# Editing a minibinder against a Pseudomonas phage tail protein

The starting design was a 67-residue minibinder that laid its β-strands against a helix of its target, a phage tail protein from Pseudomonas.

Target sequence: MSNVLNARNPYWSSQARATIELMVVFEGLEETHGELPFTASPHDPEPHGVELYERALAGEFGPVQDTPIELVRVQVMCARGDRSAAATARIDELVNQYEELQDAVSLDMATDDQRKALPAVRAEIDAYRLYRVQLGQLDTKPGYPLDFEWPTPPANPFVYEPPEPEAPAQDVSDDDQQST

Starting design: RRIYIAIRENPDDGRYEVFIVDGDREESLTLTADELRRFLERLLRHAEARRPFQDPEDGYRYFVIEI

All structures, and every judgment of whether an edit raised, lowered or preserved binding, were computed rather than measured.

Binder residues Y4, F19, V21, Y60 and Y62 covered the target helix between E70 and C78. Charged groups bordered this patch, with binder R8 pairing with target D82 and binder E26 with target R73. To one side, binder F53 lay against target E21 and L71, and binder R51 against target P37. Each trial edited the best design so far, called the template.

## Trial 1: V21->L/A49->I

Binder V21, on strand 2, touched target E70, R73 and V74, while A49, on strand 4, had no lasting contact. With both edits, predicted affinity was greatly raised relative to the start, and this design became the template.

L21 kept target E70 and R73, and I49 stayed out of contact. Binder D24 gained a salt bridge to target R73, and binder R51 moved from target P37 to Y11, although a few other contacts lapsed. Leucine may have seated the binder better, or isoleucine may have steadied its strand, but neither edit was tested alone.

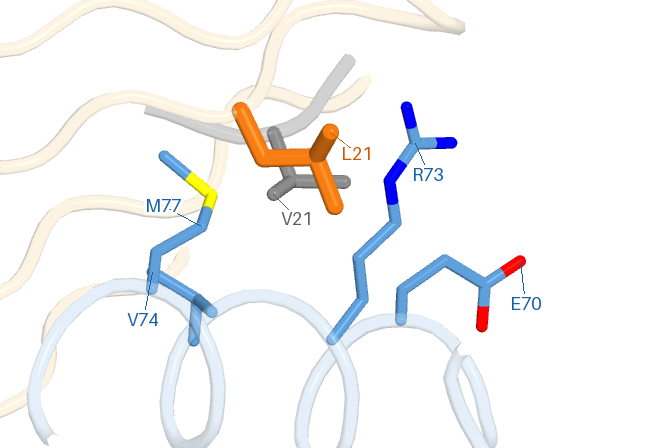
V21->L beside target E70, R73, V74 and M77, with the old side chain gray, the new one orange and target residues blue. Only one of the repeated predictions is pictured each time, with dashes for its possible hydrogen bonds; the text follows the consensus of the predictions, so the two can differ.

## Trial 2: Y4->Q/R8->S

On binder strand 1, Y4 rested against target E70 and V74, and R8 formed a salt bridge with target D82. The edited design was flagged as probably far looser than the template and was dropped.

It could not be placed reliably on the target, so its contacts were unknown. Giving up a ring and a charge together may have left the strand poorly anchored.

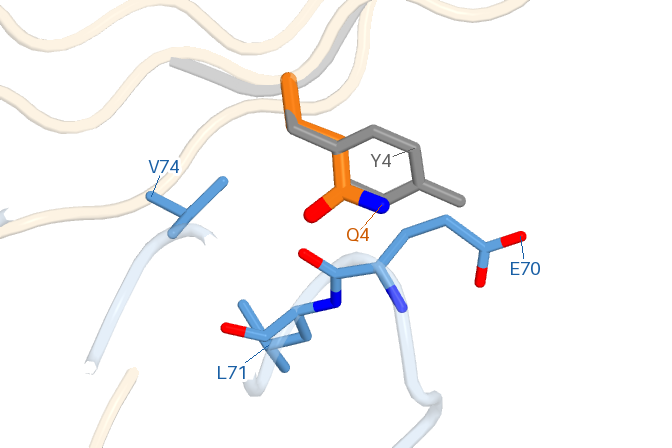
Y4->Q beside target E70, L71 and V74.

## Trial 3: R8->K

Here lysine replaced the binder arginine that paired with target D82. Against the template, the edit was predicted to leave binding about the same, and R8 stayed.

K8 formed the same salt bridge, which suggested that either positive side chain could serve opposite this aspartate.

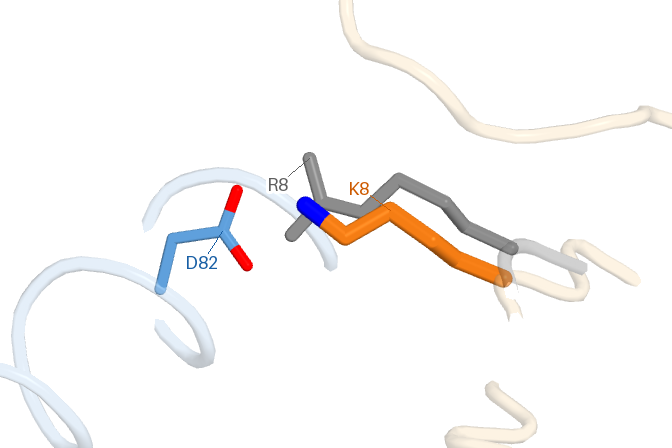
R8->K beside target D82.

## Trial 4: F19->Y

Binder F19, on strand 2, lay over target M77 and C78. Given a tyrosine there, binding was expected to improve, and the edit entered the template.

Y19 kept those contacts and also reached target G81. Glycine leaves an opening on a helix surface, and the added hydroxyl probably extended into that space.

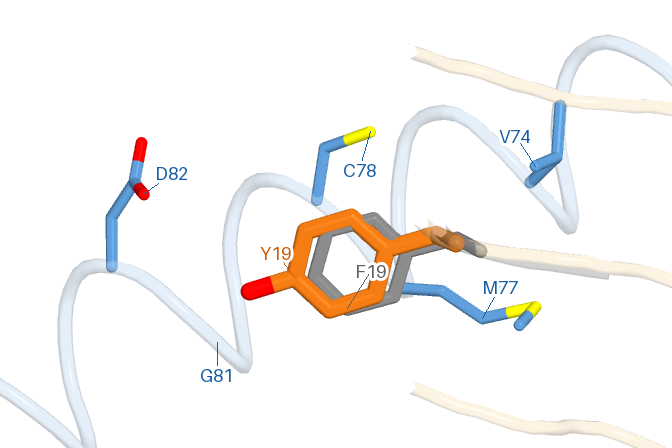
F19->Y beside target V74, M77, C78, G81 and D82.

## Trial 5: R51->L/Y60->R

Binder R51, in a loop, leaned on target Y11 and hydrogen-bonded to it. Binder Y60, on strand 6, touched target C78 and hydrogen-bonded to D82. With both replaced, the design was predicted to bind far worse than the template and was set aside.

L51 only grazed target Y11 and P37, while R60 kept C78 and formed a salt bridge with D82. The new charge pair apparently did not make up for what was removed, though the cost could not be assigned to either edit.

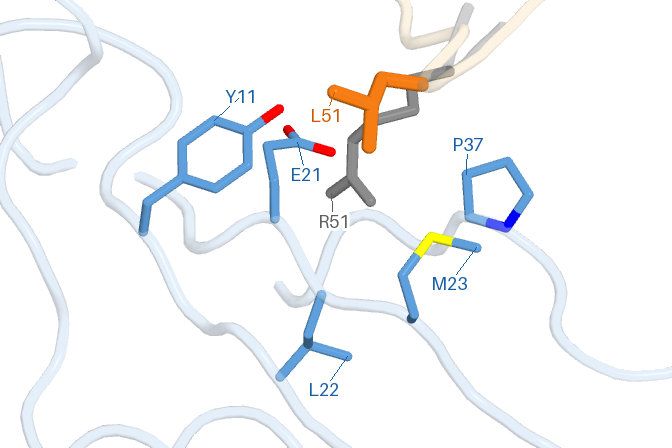
R51->L beside target Y11, E21, L22, M23 and P37.

## Trial 6: Y60->H

The binder was next modified at Y60 alone, the partner of target C78 and D82. Its computed affinity fell steeply, and the template stood.

H60 still touched target C78 but made no hydrogen bond to D82. Histidine can donate such a bond, but its smaller ring probably lacked the reach.

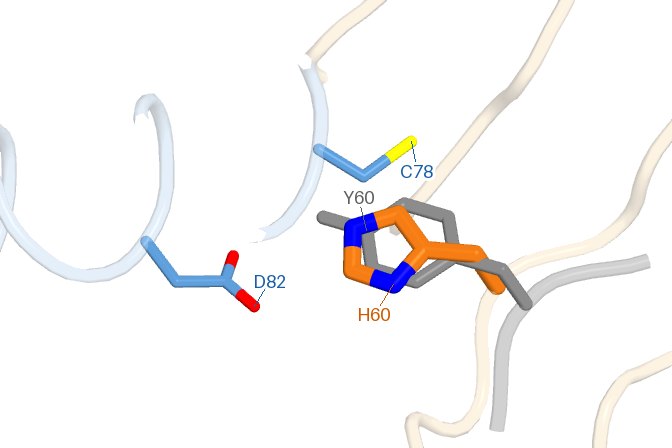
Y60->H beside target C78 and D82.

## Trial 7: Y60->L

The same tyrosine, facing target C78 and D82, was exchanged for a nonpolar leucine. Relative to the template, predicted affinity was greatly lowered, and the edit was discarded.

L60 held target C78 but could not hydrogen-bond to D82. Among other small changes, binder Y62 lost target C78. Hydrophobic contact alone seemed insufficient at position 60.

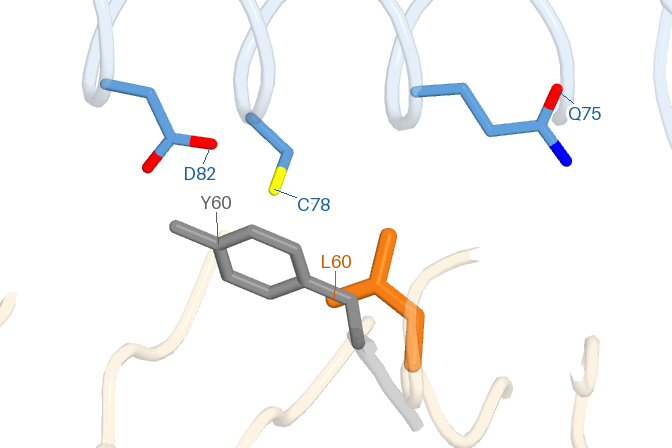
Y60->L beside target Q75, C78 and D82.

## Trial 8: Y19->K/Y62->F

Binder Y19 covered target M77, C78 and G81, and binder Y62, on strand 6, covered target L71, V74, Q75 and C78. The pair of edits was predicted to loosen binding, so the template kept both tyrosines.

F62 touched the same residues as before, whereas K19 missed target G81. Binder Y60 also lost its bond to target D82. The contacts pointed toward position 19, but a cost from removing the Y62 hydroxyl could not be excluded.

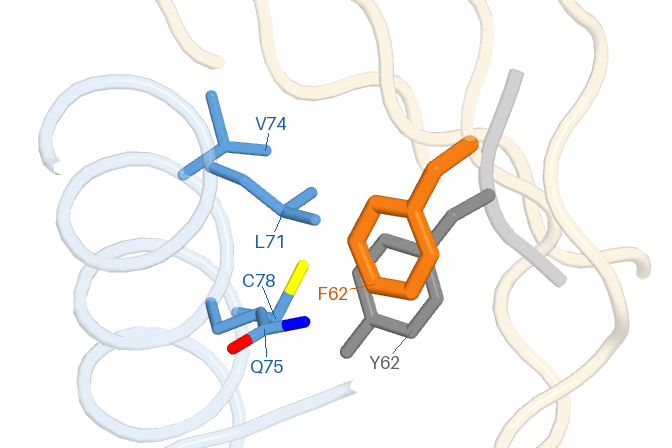
Y62->F beside target L71, V74, Q75 and C78.

## Trial 9: E27->F/F53->Y

Binder E27, on strand 3, only brushed target M77, while binder F53, on strand 5, sat among target S13, E21 and L71. Against the template, these edits were predicted to give a poorer binder, and neither was kept.

F27 remained marginal. Y53 retained its packing and added hydrogen bonds to target Q75 and the backbone of S13, so the contacts did not explain the decline. Stripping water from the hydroxyl, or exposing a phenylalanine, may have carried a cost.

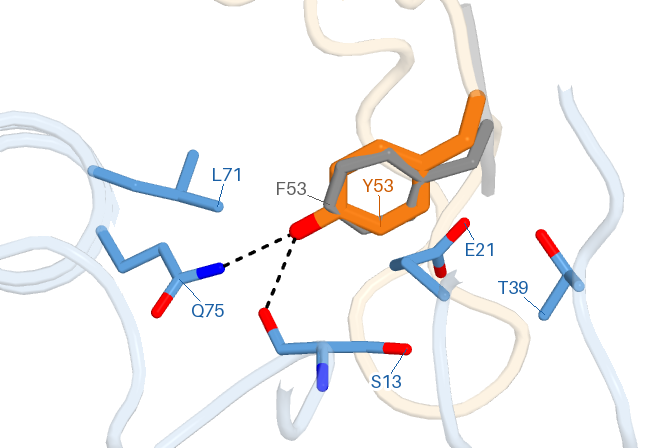
F53->Y beside target S13, E21, T39, L71 and Q75.

## Trial 10: Y19->I

This edit removed the binder ring spanning target M77, C78 and G81. Given isoleucine instead, the expected binding was diminished, and the template was unchanged.

I19 touched target M77 and C78 but not G81, and the bond from binder Y60 to target D82 disappeared. A short, branched side chain probably covered this stretch of helix less fully.

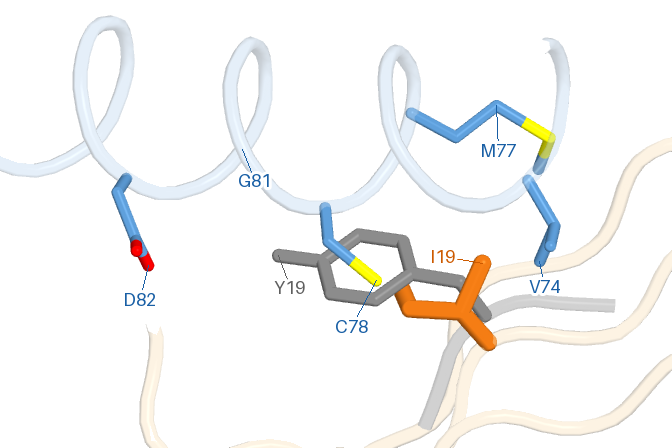
Y19->I beside target V74, M77, C78, G81 and D82.

## Trial 11: Y19->G/D55->E

Binder Y19 lay across target M77, C78 and G81, and binder D55, on strand 5, hydrogen-bonded to target S14. Once both were edited, modelled binding was far worse than the template's, and the design was dropped.

E55 preserved its bond, but G19 scarcely met target V74 and M77. Binder Y60 lost target D82, and binder Y62 lost target C78. Glycine, which offers no side chain and tends to destabilize strands, was the likelier cause, although it was not isolated.

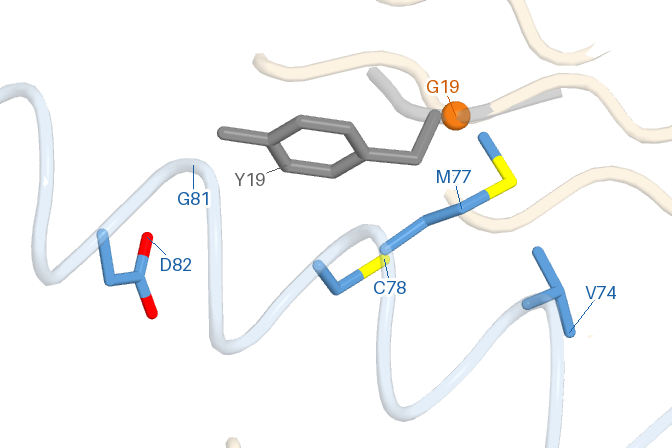
Y19->G beside target V74, M77, C78, G81 and D82.

## Trial 12: L21->F

The binder was modified at L21, which rested on target E70 and R73. Predicted affinity fell sharply, so the template retained leucine.

F21 met target V74, M77 and C78 instead, and the binder shifted. Its Y19 left target M77, while its D24 lost a backbone hydrogen bond, and its E26 lost packing, with target R73. The ring was probably too bulky for a site that accepted valine and leucine.

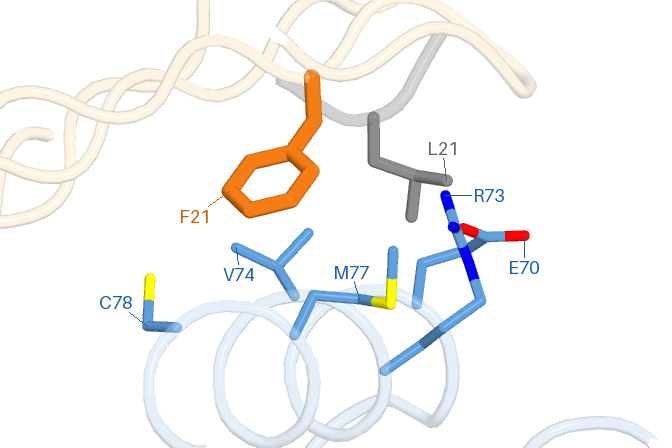
L21->F beside target E70, R73, V74, M77 and C78.

## Trial 13: R50->L/R51->A

Binder R50, on strand 4, made no persistent contact, while its neighbor R51 packed and hydrogen-bonded with target Y11. Replacing both raised the predicted affinity relative to the template, and both edits were carried forward.

L50 stayed clear of the target and A51 only skimmed target P37, so the contacts did not account for the gain. The edits may have favored the binder's own fold. In any case, the bond to target Y11 appeared dispensable, which cast more suspicion on Y60->R in trial 5.

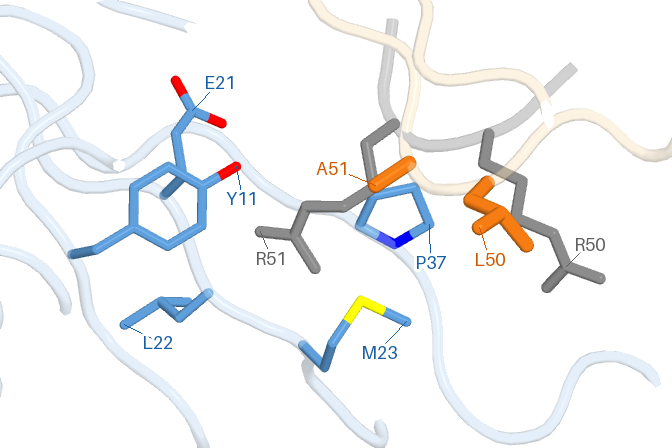
R50->L/R51->A shown with target Y11, E21, L22, M23 and P37.

## Trial 14: Y60->M

In the new template, binder Y60 still engaged target C78 and D82. Methionine there was flagged as probably binding more loosely and was not adopted.

M60 touched target C78 without bonding to D82, and binder Y62 slipped off target C78. Together with the earlier variants, this suggested that the site favored a rigid ring carrying a far-reaching hydrogen-bond donor.

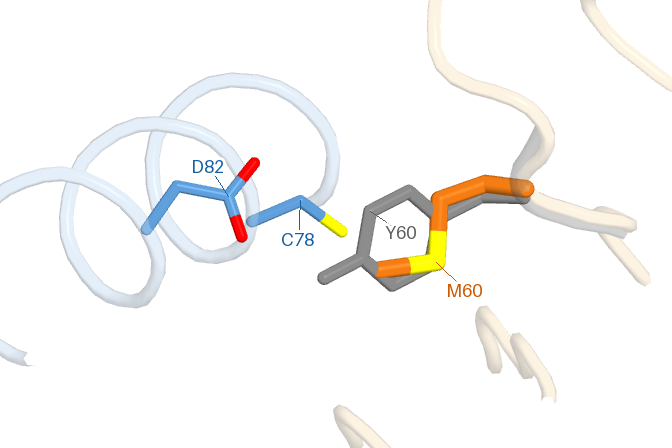
Y60->M beside target C78 and D82.

## Trial 15: F53->L

Binder F53 bridged target S13, E21 and L71. Against the template, leucine was predicted to make a weaker binder, and phenylalanine stayed.

L53 kept only target E21. The broad ring was probably needed to span the gap where a target loop, strand and helix came together.

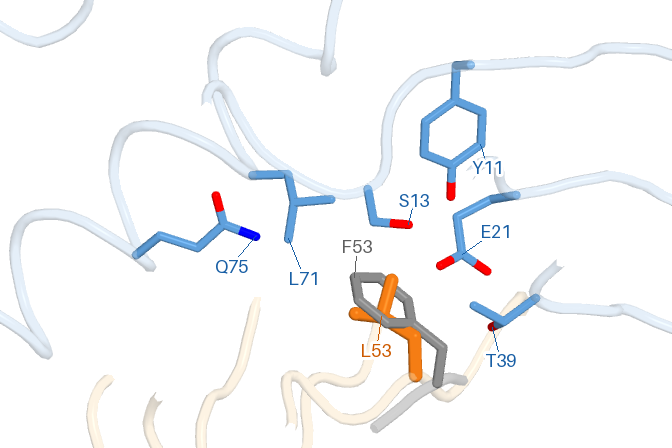
F53->L beside target Y11, S13, E21, T39, L71 and Q75.

## Trial 16: Y4->H

Binder Y4 lay against target E70 and V74. Given histidine in its place, binding was expected to improve on the template, and the edit was kept.

H4 touched only target E70. A smaller polar ring may have suited this acidic neighbor, but no new bond appeared to confirm that reading.

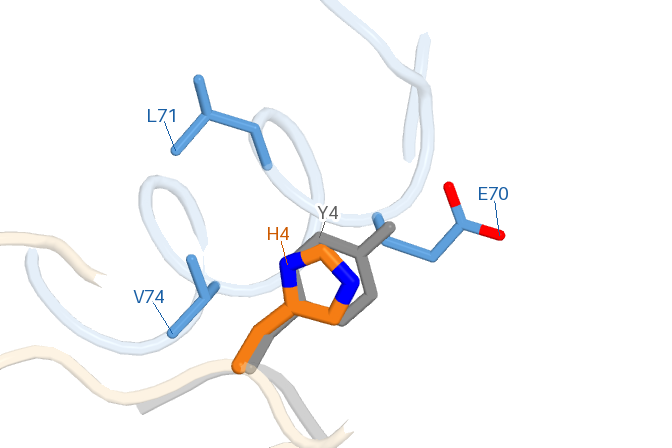
Y4->H beside target E70, L71 and V74.

## The final design

The best design overall carried Y4->H/F19->Y/V21->L/A49->I/R50->L/R51->A. It was predicted to bind far better than the start, and its interface was modelled with confidence.

Final sequence: RRIHIAIRENPDDGRYEVYILDGDREESLTLTADELRRFLERLLRHAEILAPFQDPEDGYRYFVIEI

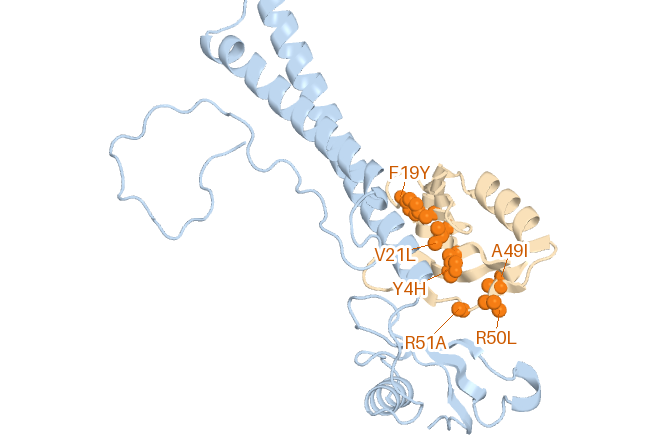
The whole final complex, with the target pale blue, the binder pale orange and side chains that differ from the start as orange spheres.

## What this target wants from a binder

The predictions favored aromatic side chains along the target helix. The clearest preferences were tyrosine at binder position 19, covering target M77, C78 and G81, and tyrosine at 60, touching C78 while hydrogen-bonding to D82. Binder Y62 and F53 extended this surface toward target L71, with F53 also reaching target S13 and E21. Near target E70, the favored design had a mid-sized aliphatic residue at position 21 and histidine at 4.

Around that core, it kept complementary charges: arginine at binder position 8 opposite target D82, where lysine did about as well, and acidic D24 and E26 opposite target R73, with E26 also pairing with target R80. Binder positions 49 to 51 did well as isoleucine, leucine and alanine despite making little contact.

The predictions argued against replacing the tyrosines at 19 and 60, shrinking F53 to leucine, putting phenylalanine at 21, or removing the ring at 4 and the charge at 8 together. They also gave no assurance that an extra hydrogen bond or salt bridge would make a better design.